Redesigning a nanobody against an archaeal PAS domain

The target was a PAS domain-containing protein from Candidatus Lokiarchaeota archaeon.

Target sequence: MGKNNINIEFFRGIIESIPAEIVIIDNNHKILLANKFAREKYSNSSPQLREGNSIFACHKNEKSHQIIQNAYDEIKKGKDRVYIYNSDETGKPAYLIAVRDSERNILGYYEWFE

Starting nanobody, numbered sequentially along its chain: QVQLQESGGGLVQAGGSLRLSCTYSGQISGIYAMGWFRQAPGKERETVATINRSGTSTQYADAVKGRFTISRDNAKDTVYLEMNSLKPEDTAVYYCASFEYFPLGEGEKNWGQGTQVTVSS

Backbone model:
Amino acid sequence: MGKNNINIEFFRGIIESIPAEIVIIDNNHKILLANKFAREKYSNSSPQLREGNSIFACHKNEKSHQIIQNAYDEIKKGKDRVYIYNSDETGKPAYLIAVRDSERNILGYYEWFE
Amino acid sequence: QVQLQESGGGLVQAGGSLRLSCTYSGQISGIYAMGWFRQAPGKERETVATINRSGTSTQYADAVKGRFTISRDNAKDTVYLEMNSLKPEDTAVYYCASFEYFPLGEGEKNWGQGTQVTVSS
């Protein structure tokens, strides 16, 4: 009989329910997940925001591509949190956050706003 | 592309009030957030206030909290900045901007031409 074990469906449900925009990207810069908040925020401007698509396809300018690539390069050097820009909406910083396993291997990254 | 037109600037004495307006048109189905920014002589452009698409969430620079109010009327495609208790430090060109939000990147902005606000002592 089933146990109260955490599984992939449970983790996906947690991320989906977070009341903040979460877009999770793999090491090939492909979108693994965009939660409900992110889909609502970005659906009109970034119709390319769906699982399997490149995060770079969601951007129209090379400056944004370079910011993401530079931050990912810092993650590869060992940083867990990399400043990328101040939000024009709030004036507060945004970061790329590394996703790592227990052996510190890079699994991907996501954006976090302070 | 969104087109923006500011109005309402002018000369006002310290302690006075002004209301800025910004009308927008064009590809407005993609309008998400709007903001007021300002640039004083010799300074970088800075955020003054922003408002989300629905008008339910606002943010303010610390220097204007309690004195300025941003609002929007989506039926008129207009965003407002009500400025009260004006100080000489508020003297600047005020710009309206629209924000396109993109995941993991800076939103592209469309800017108005600016309107001068001058607060005399």

Every structure and binding outcome here was computed, and none was measured in an experiment.

1. The first mutant had leucine in place of both Tyr32 in CDR1 and Phe102 in CDR3, plus arginine in place of Glu108, also in CDR3. Of the old residues, only Phe102 had a steady contact, with the target's Ser45. What followed for predicted binding was impairment, so the starting design was retained. The mutant could not be placed reliably on the target, and the loss could not be traced to any one substitution.

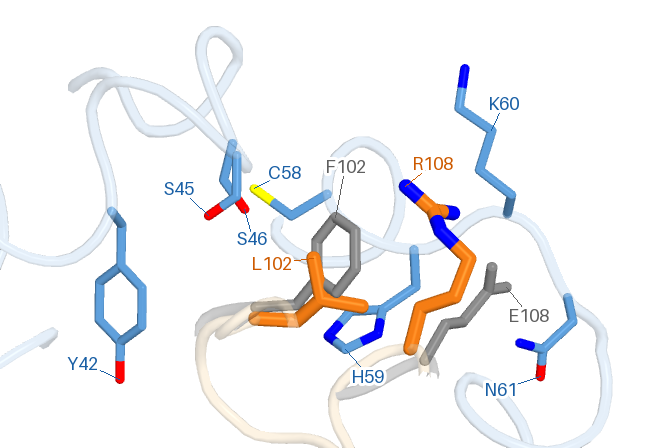
Leucine in place of Phe102 and arginine in place of Glu108, with old side chains gray, new ones orange, and target residues, including Ser45, Lys60 and Asn61, blue. Throughout, dashed lines are the polar contacts of just the one model drawn; a bond that most other predictions lack is treated as absent in the text.

2. Leucine again stood in place of Tyr32 and Phe102, now with arginine in place of Pro103. This CDR3 proline had nestled among the target's Tyr42, Ser46, Leu49, Ile55 and Cys58, its backbone hydrogen-bonded to His59. The mutant's modelled grip was looser than before, and it was dropped. No dependable binding position emerged. A long, charged arginine may have suited the proline's largely nonpolar surroundings poorly, though the leucines could also have been responsible.

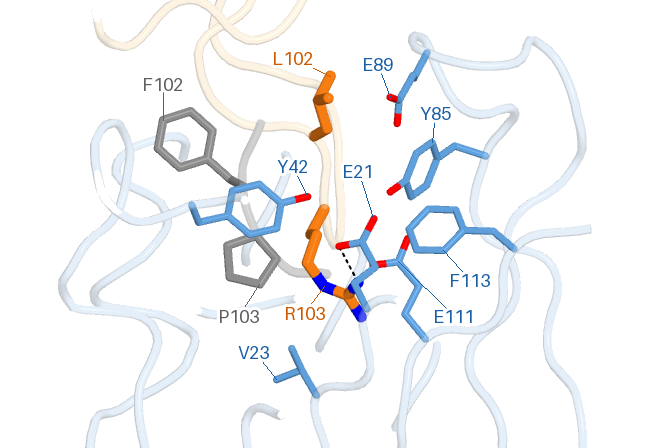
Arginine in place of Pro103 and leucine in place of Phe102, with target residues including Val23, Tyr42 and Glu111.

3. Next came glycine in place of Ser54 in CDR2 and alanine in place of Gly105 in CDR3. Ser54 had no lasting contact, while the backbone of Gly105 hydrogen-bonded to the target's Tyr85. Binding was expected to be stronger than the starting design's, and both substitutions were carried forward. Ala105 kept that bond and also touched target His59, whereas Gly54 found no steady partner. Binder Tyr32 reached target Lys41, and binder Glu100 formed a salt bridge with target Lys60, although CDR2 lost contacts with target Glu89 and Thr90. Alanine's methyl group plausibly filled a small gap, but it was not tested alone.

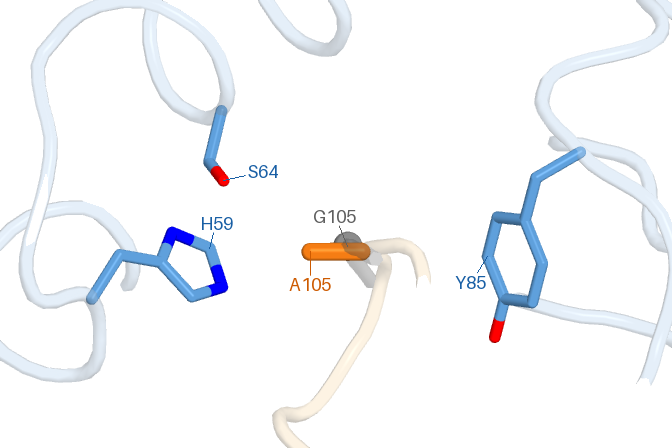
Alanine in place of Gly105, with the target's His59, Ser64 and Tyr85.

4. This mutant carried leucine in place of Gly30, a CDR1 residue that had grazed the target's Asn44 and Ser45, and arginine in place of Ala105, which had contacted target His59 and Tyr85. Its affinity was estimated to be far lower than that of the best design so far, and it was set aside. Its position on the target was uncertain. Arginine may have been too large for a site that had accepted glycine and alanine, or leucine may have restricted CDR1.

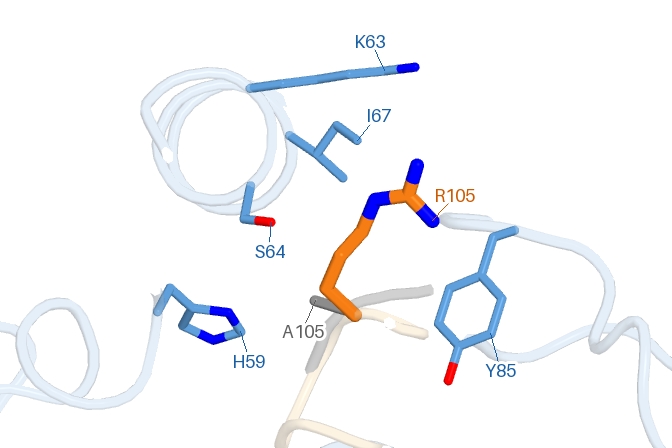
Arginine in place of Ala105, with target residues including His59, Lys63 and Tyr85.

5. CDR3 received tyrosine in place of Glu100 and threonine in place of Leu104. Glu100 had touched the target's Ser45 and paired with its Lys60. Leu104 had lain among target Val23, Ile55, Ile68, Leu96, Tyr109 and Glu111, with a backbone hydrogen bond to the last. The predicted consequence was a severe impairment of binding, and neither substitution was kept. No trustworthy complex emerged. Short, polar threonine was probably a poor filling for that mostly hydrophobic pocket, and removing the salt bridge may have added to the cost.

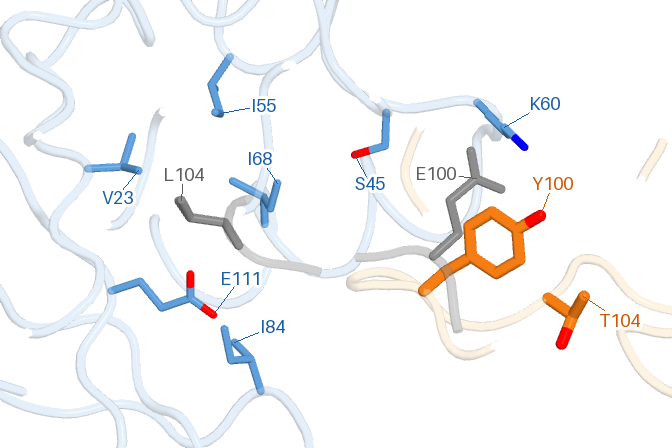
Threonine in place of Leu104 and tyrosine in place of Glu100, overlaid on the earlier design's pose, with target residues including Val23, Ile55, Lys60 and Ile68.

6. A single substitution put glycine in place of Phe102, whose ring by then rested against the target's Ser45 and Lys60. The computed grip was looser than before, so phenylalanine stayed. Gly102 only brushed target Tyr42 and Ser46, and the nanobody shifted. Binder Glu100 traded its salt bridge for a hydrogen bond to the backbone of target Lys60, and binder Tyr32 left target Lys41. In this version of the loop, the ring apparently helped hold the nanobody in position.

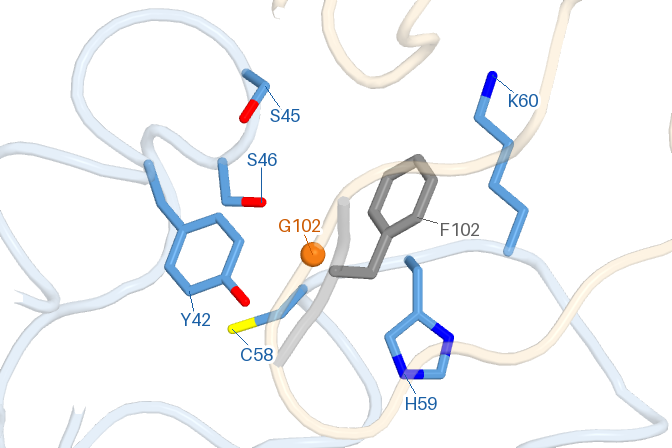
Glycine in place of Phe102, with target residues including Tyr42, Ser45, Ser46 and Lys60.

7. Leucine in place of Ser57 in CDR2 was paired with isoleucine in place of Phe99 in CDR3. The serine had no steady partner, and the phenylalanine only skimmed the target's Asp88. Binding was expected to be stronger than for the best design so far, and both substitutions were adopted. Leu57 made a faint contact with target Phe37, Ile99 had no persistent contact, and binder Tyr32 lost touch with target Lys41. These contacts did not explain the gain.

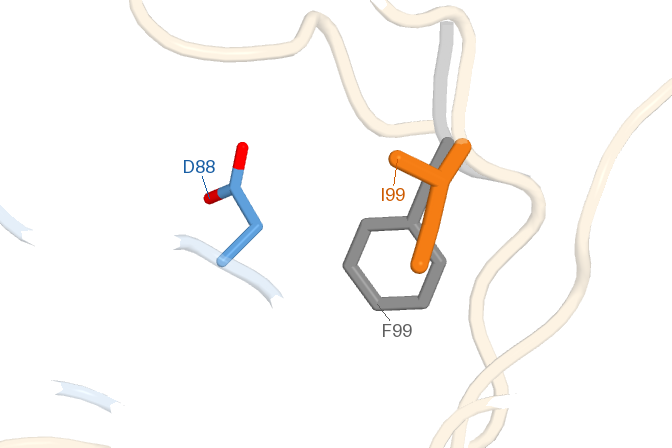
Isoleucine in place of Phe99, with the target's Asp88.

8. This mutant combined asparagine in place of Thr50, tryptophan in place of Pro103 and histidine in place of Glu108. Thr50, in CDR2, had leaned on the target's Glu89, Pro103 had occupied its niche by target Tyr42 and Leu49, and Glu108 had hydrogen-bonded to target Asn61. Estimated affinity was much lower than that of the best design so far, and the mutant was discarded. It had no reliable placement. Tryptophan's bulk in a space fitted by proline was a plausible cause, though not an isolated one.

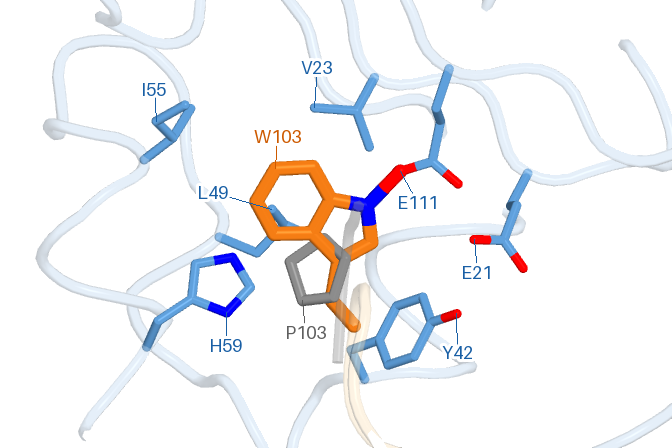
Tryptophan in place of Pro103, with target residues including Tyr42, Leu49, Ile55 and His59.

9. CDR3 was given arginine in place of Tyr101 and leucine in place of Pro103. Tyr101 had lain against the target's Lys41, Tyr42 and Glu89, hydrogen-bonding to Glu89 and, through its backbone, to Ser45. The proline had sat in its usual niche. What followed for modelled binding was a large impairment, and the pair was rejected. The complex could not be predicted with confidence. Leucine is nonpolar too, so proline's shape may have mattered, but arginine near target Lys41 could equally have hurt.

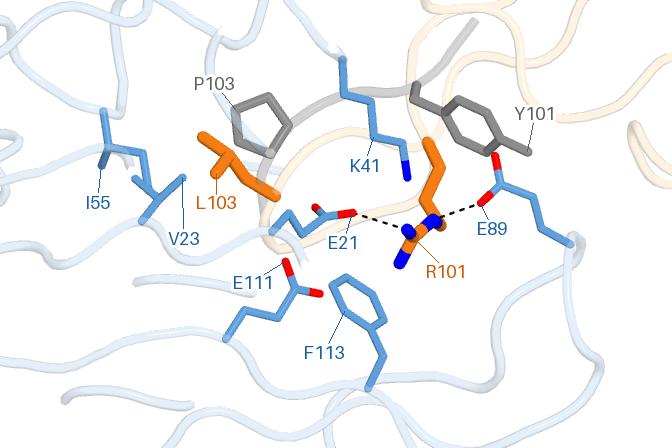
Leucine in place of Pro103 and arginine in place of Tyr101, with target residues including Val23, Lys41, Ile55 and Glu89.

10. Tryptophan in place of Arg53 in CDR2 came with glycine in place of both Tyr101 and Phe102. Arg53 had grazed the target's Ser43 and Asn44, Tyr101 had engaged its Lys41, Tyr42, Ser45 and Glu89, and Phe102 had touched its Ser45, His59 and Lys60. The predicted grip was tighter than before, and all three were carried forward. Trp53 settled against target Asn44, and the backbone of Gly101 hydrogen-bonded to target Ser45 and Ser46. In CDR1, the backbone of Ile28 bonded to target Asn44 and Tyr32 met target Lys41 and Tyr42, while binder Glu100 lost its salt bridge. Since Gly102 alone had hurt, context evidently mattered: removing both rings perhaps let CDR1 approach while tryptophan added support.

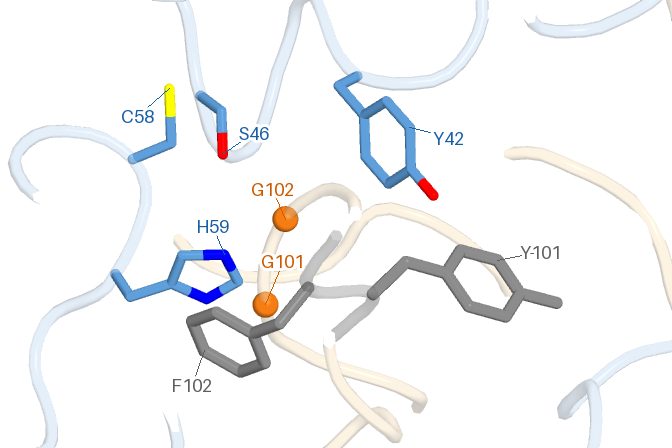
Glycine in place of Tyr101 and Phe102, with the previous binder overlaid on the mutant's pose beside the target's Tyr42, Ser46, Cys58 and His59.

11. The next mutant had leucine in place of Ala33 in CDR1 and proline in place of Gly107 in CDR3. Ala33 had no steady contact, and the backbone of Gly107 had hydrogen-bonded to the target's Asp88. Binding was expected to be stronger than for the best design so far, and both were kept. Leu33 reached target Glu89, Pro107 lay against target Tyr85, and binder Ala105 picked up target Ile67. Binder Glu106 also no longer sat near the like charge of target Asp88. Added packing and reduced repulsion may have outweighed the lost hydrogen bonding to Asp88.

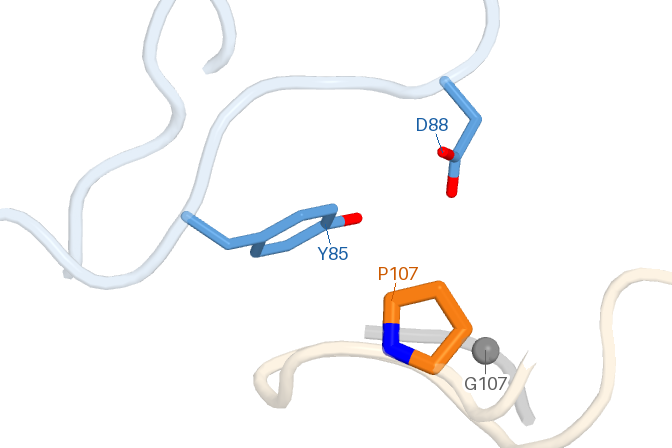
Proline in place of Gly107, with the target's Tyr85 and Asp88.

12. Arginine was restored in place of Trp53, which had rested on the target's Asn44. Affinity was estimated to be lower than that of the best design so far, so tryptophan remained. Arg53 only brushed target Ser45, and binder Ile28 and Ile31 lost their backbone hydrogen bonds to Asn44, although binder Thr56 gained a bond to target Glu40. This reversal isolated a contribution from tryptophan, whose broad ring probably steadied the target's Asn44 loop against CDR1.

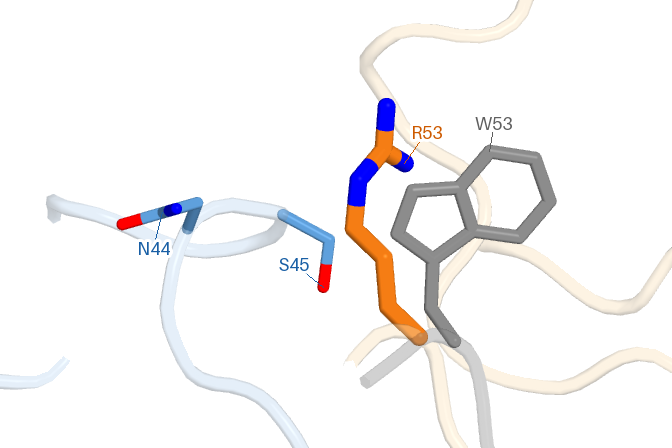
Arginine in place of Trp53, with the target's Asn44 and Ser45.

13. The binder was changed by leucine in place of Gly102 and serine in place of Pro103. Gly102 had lightly touched the target's Tyr42, Ser46, Cys58 and His59, while Pro103 had sat against its Val23, Tyr42 and Leu49 and bonded to His59. The computed result was sharply impaired binding, and neither was kept. Leu102 contacted target Tyr42, Leu49 and His59, and Ser103 hydrogen-bonded to target Glu21, Tyr42, Tyr85 and Glu111, but binder Leu104 lost target Tyr109. The new bonds may not have repaid the cost of stripping water from polar groups and giving up proline's rigidity.

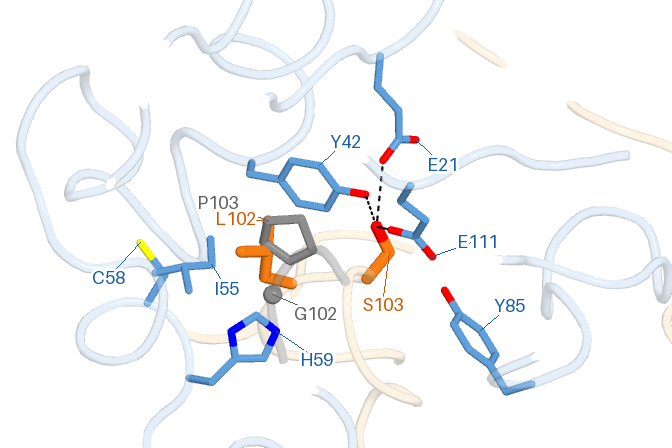
Serine in place of Pro103 and leucine in place of Gly102, with target residues including Glu21, Tyr42, His59 and Glu111.

14. In CDR1, asparagine went in place of Gly30, which had made only glancing contact with the target's Ser45. The modelled grip was tighter than before, and the substitution was adopted. Asn30 itself merely skimmed target Asn44, Ser45 and Lys60, but hydrogen bonds appeared from binder Ser29 to target Lys60 and from binder Thr56 to target Glu40. The benefit was probably indirect, perhaps because replacing flexible glycine favored a useful loop shape.

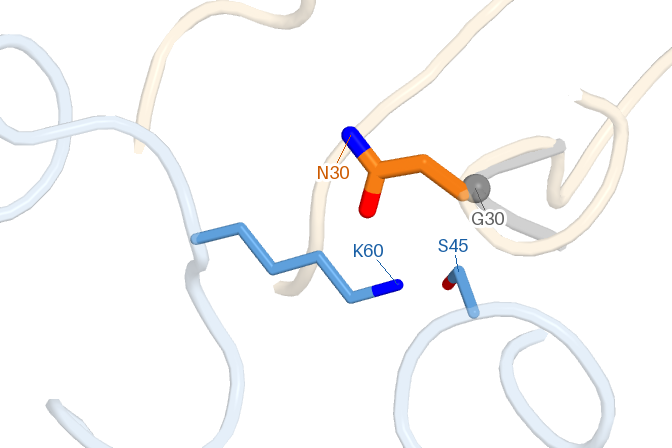
Asparagine in place of Gly30, with the target's Ser45 and Lys60.

15. CDR1 then took phenylalanine in place of Ile31 and methionine in place of Leu33. The backbone of Ile31 had bonded to the target's Asn44, and Leu33 had lain against target Lys41 and Glu89. Binding was expected to be far weaker than for the best design so far, and both were dropped. Phe31 kept the backbone bond, but Met33 retained only Glu89. Binder Ser29 lost its bond to target Lys60, and binder Leu104 lost target Val23 and Leu96, suggesting that a disturbance in CDR1 had spread to the hydrophobic pocket.

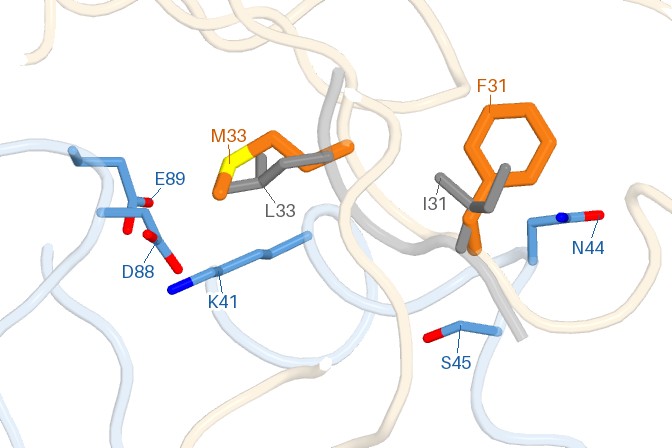
Methionine in place of Leu33 and phenylalanine in place of Ile31, with target residues including Lys41, Asn44 and Glu89.

16. This mutant had valine in place of Ile31, arginine in place of Tyr32 and leucine in place of Ile99. Ile31 had bonded to the target's Asn44, Tyr32 had rested on its Lys41 and Tyr42, and Ile99 by then touched its Asp88. Estimated affinity was far below that of the best design so far, which stood. Val31 and Leu99 preserved their predecessors' contacts. Arg32 hydrogen-bonded to target Tyr42 but brought a positive charge close to target Lys41, and binder Ser29 and Gly101 lost hydrogen bonds. Repulsion was a likely contributor, although arginine was not tested alone.

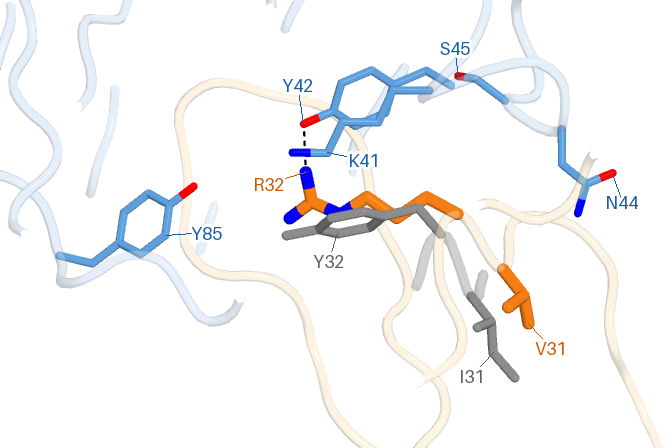
Arginine in place of Tyr32 and valine in place of Ile31, with target residues including Lys41, Tyr42 and Asn44.

17. CDR3 received leucine in place of Glu106, which had lain against the target's Tyr85. What followed for predicted binding was a large impairment, so glutamate stayed. Leu106 kept Tyr85, added target Lys63 and Ile67, and formed a backbone hydrogen bond to target Ser64. Elsewhere, despite some other new contacts, binder Thr50 and Gln59 left target Glu89, and binder Ser29 lost its bond to target Lys60. With gains alongside losses, the contacts did not account for so large a drop.

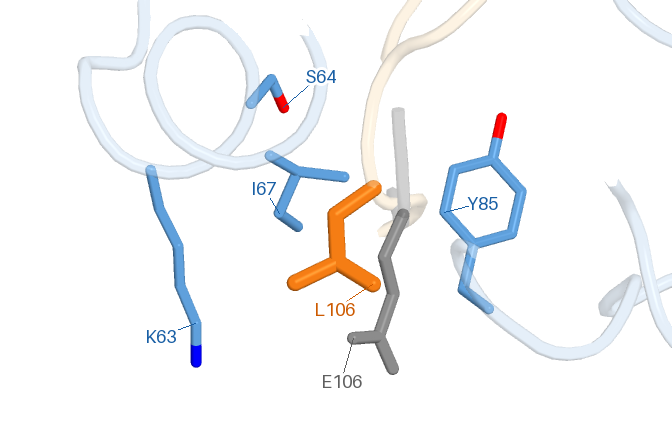
Leucine in place of Glu106, with the target's Lys63, Ser64, Ile67 and Tyr85.

The best design overall was mutant 14, predicted to bind far better than the starting nanobody. It had accumulated Asn30 and Leu33 in CDR1, Trp53, Gly54 and Leu57 in CDR2, and Ile99, Gly101, Gly102, Ala105 and Pro107 in CDR3.

Final sequence: QVQLQESGGGLVQAGGSLRLSCTYSGQISNIYLMGWFRQAPGKERETVATINWGGTLTQYADAVKGRFTISRDNAKDTVYLEMNSLKPEDTAVYYCASIEGGPLAEPEKNWGQGTQVTVSS

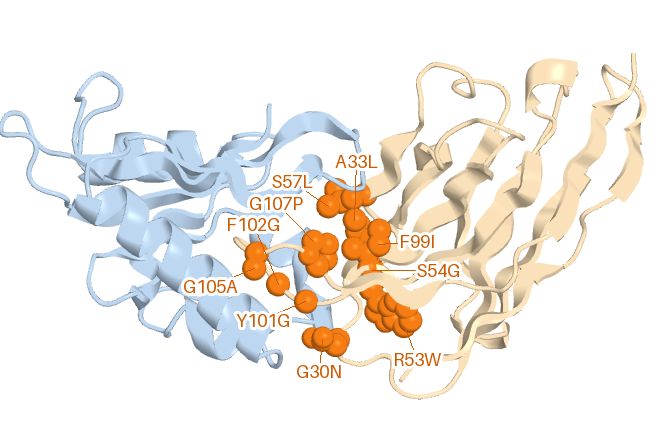
The whole final complex, with the target pale blue, the binder pale orange, and side chains that differ from the start shown as orange spheres.

Against this target, the predictions favored a compact, nonpolar CDR3 core: Pro103 against the target's Val23, Tyr42 and Leu49, Leu104 in the pocket lined by its Ile55, Ile68 and Leu96, and a small Ala105 beside its Ser64 and Ile67. Binder Glu106 and Pro107 lay against target Tyr85, and binder Lys109, never varied, formed a salt bridge with target Asp88.

Around that core, they favored aromatic Tyr32 and aliphatic Leu33 near target Lys41, asparagine at binder position 30, and the large ring of Trp53 on target Asn44. Binder Leu57 ended up against target Phe37, Glu40 and Lys41. Glycines at binder positions 101 and 102 were favored in combination with Trp53, although Gly102 alone was not.

The predictions disfavored arginine at binder position 53 and leucine at 106, each tested singly. They also went against every mutant that replaced Pro103 or Leu104, altered Ile31, or put arginine at 32 or 105, though those substitutions always came with others. Extra contacts at a substituted position were no guarantee of better predicted binding.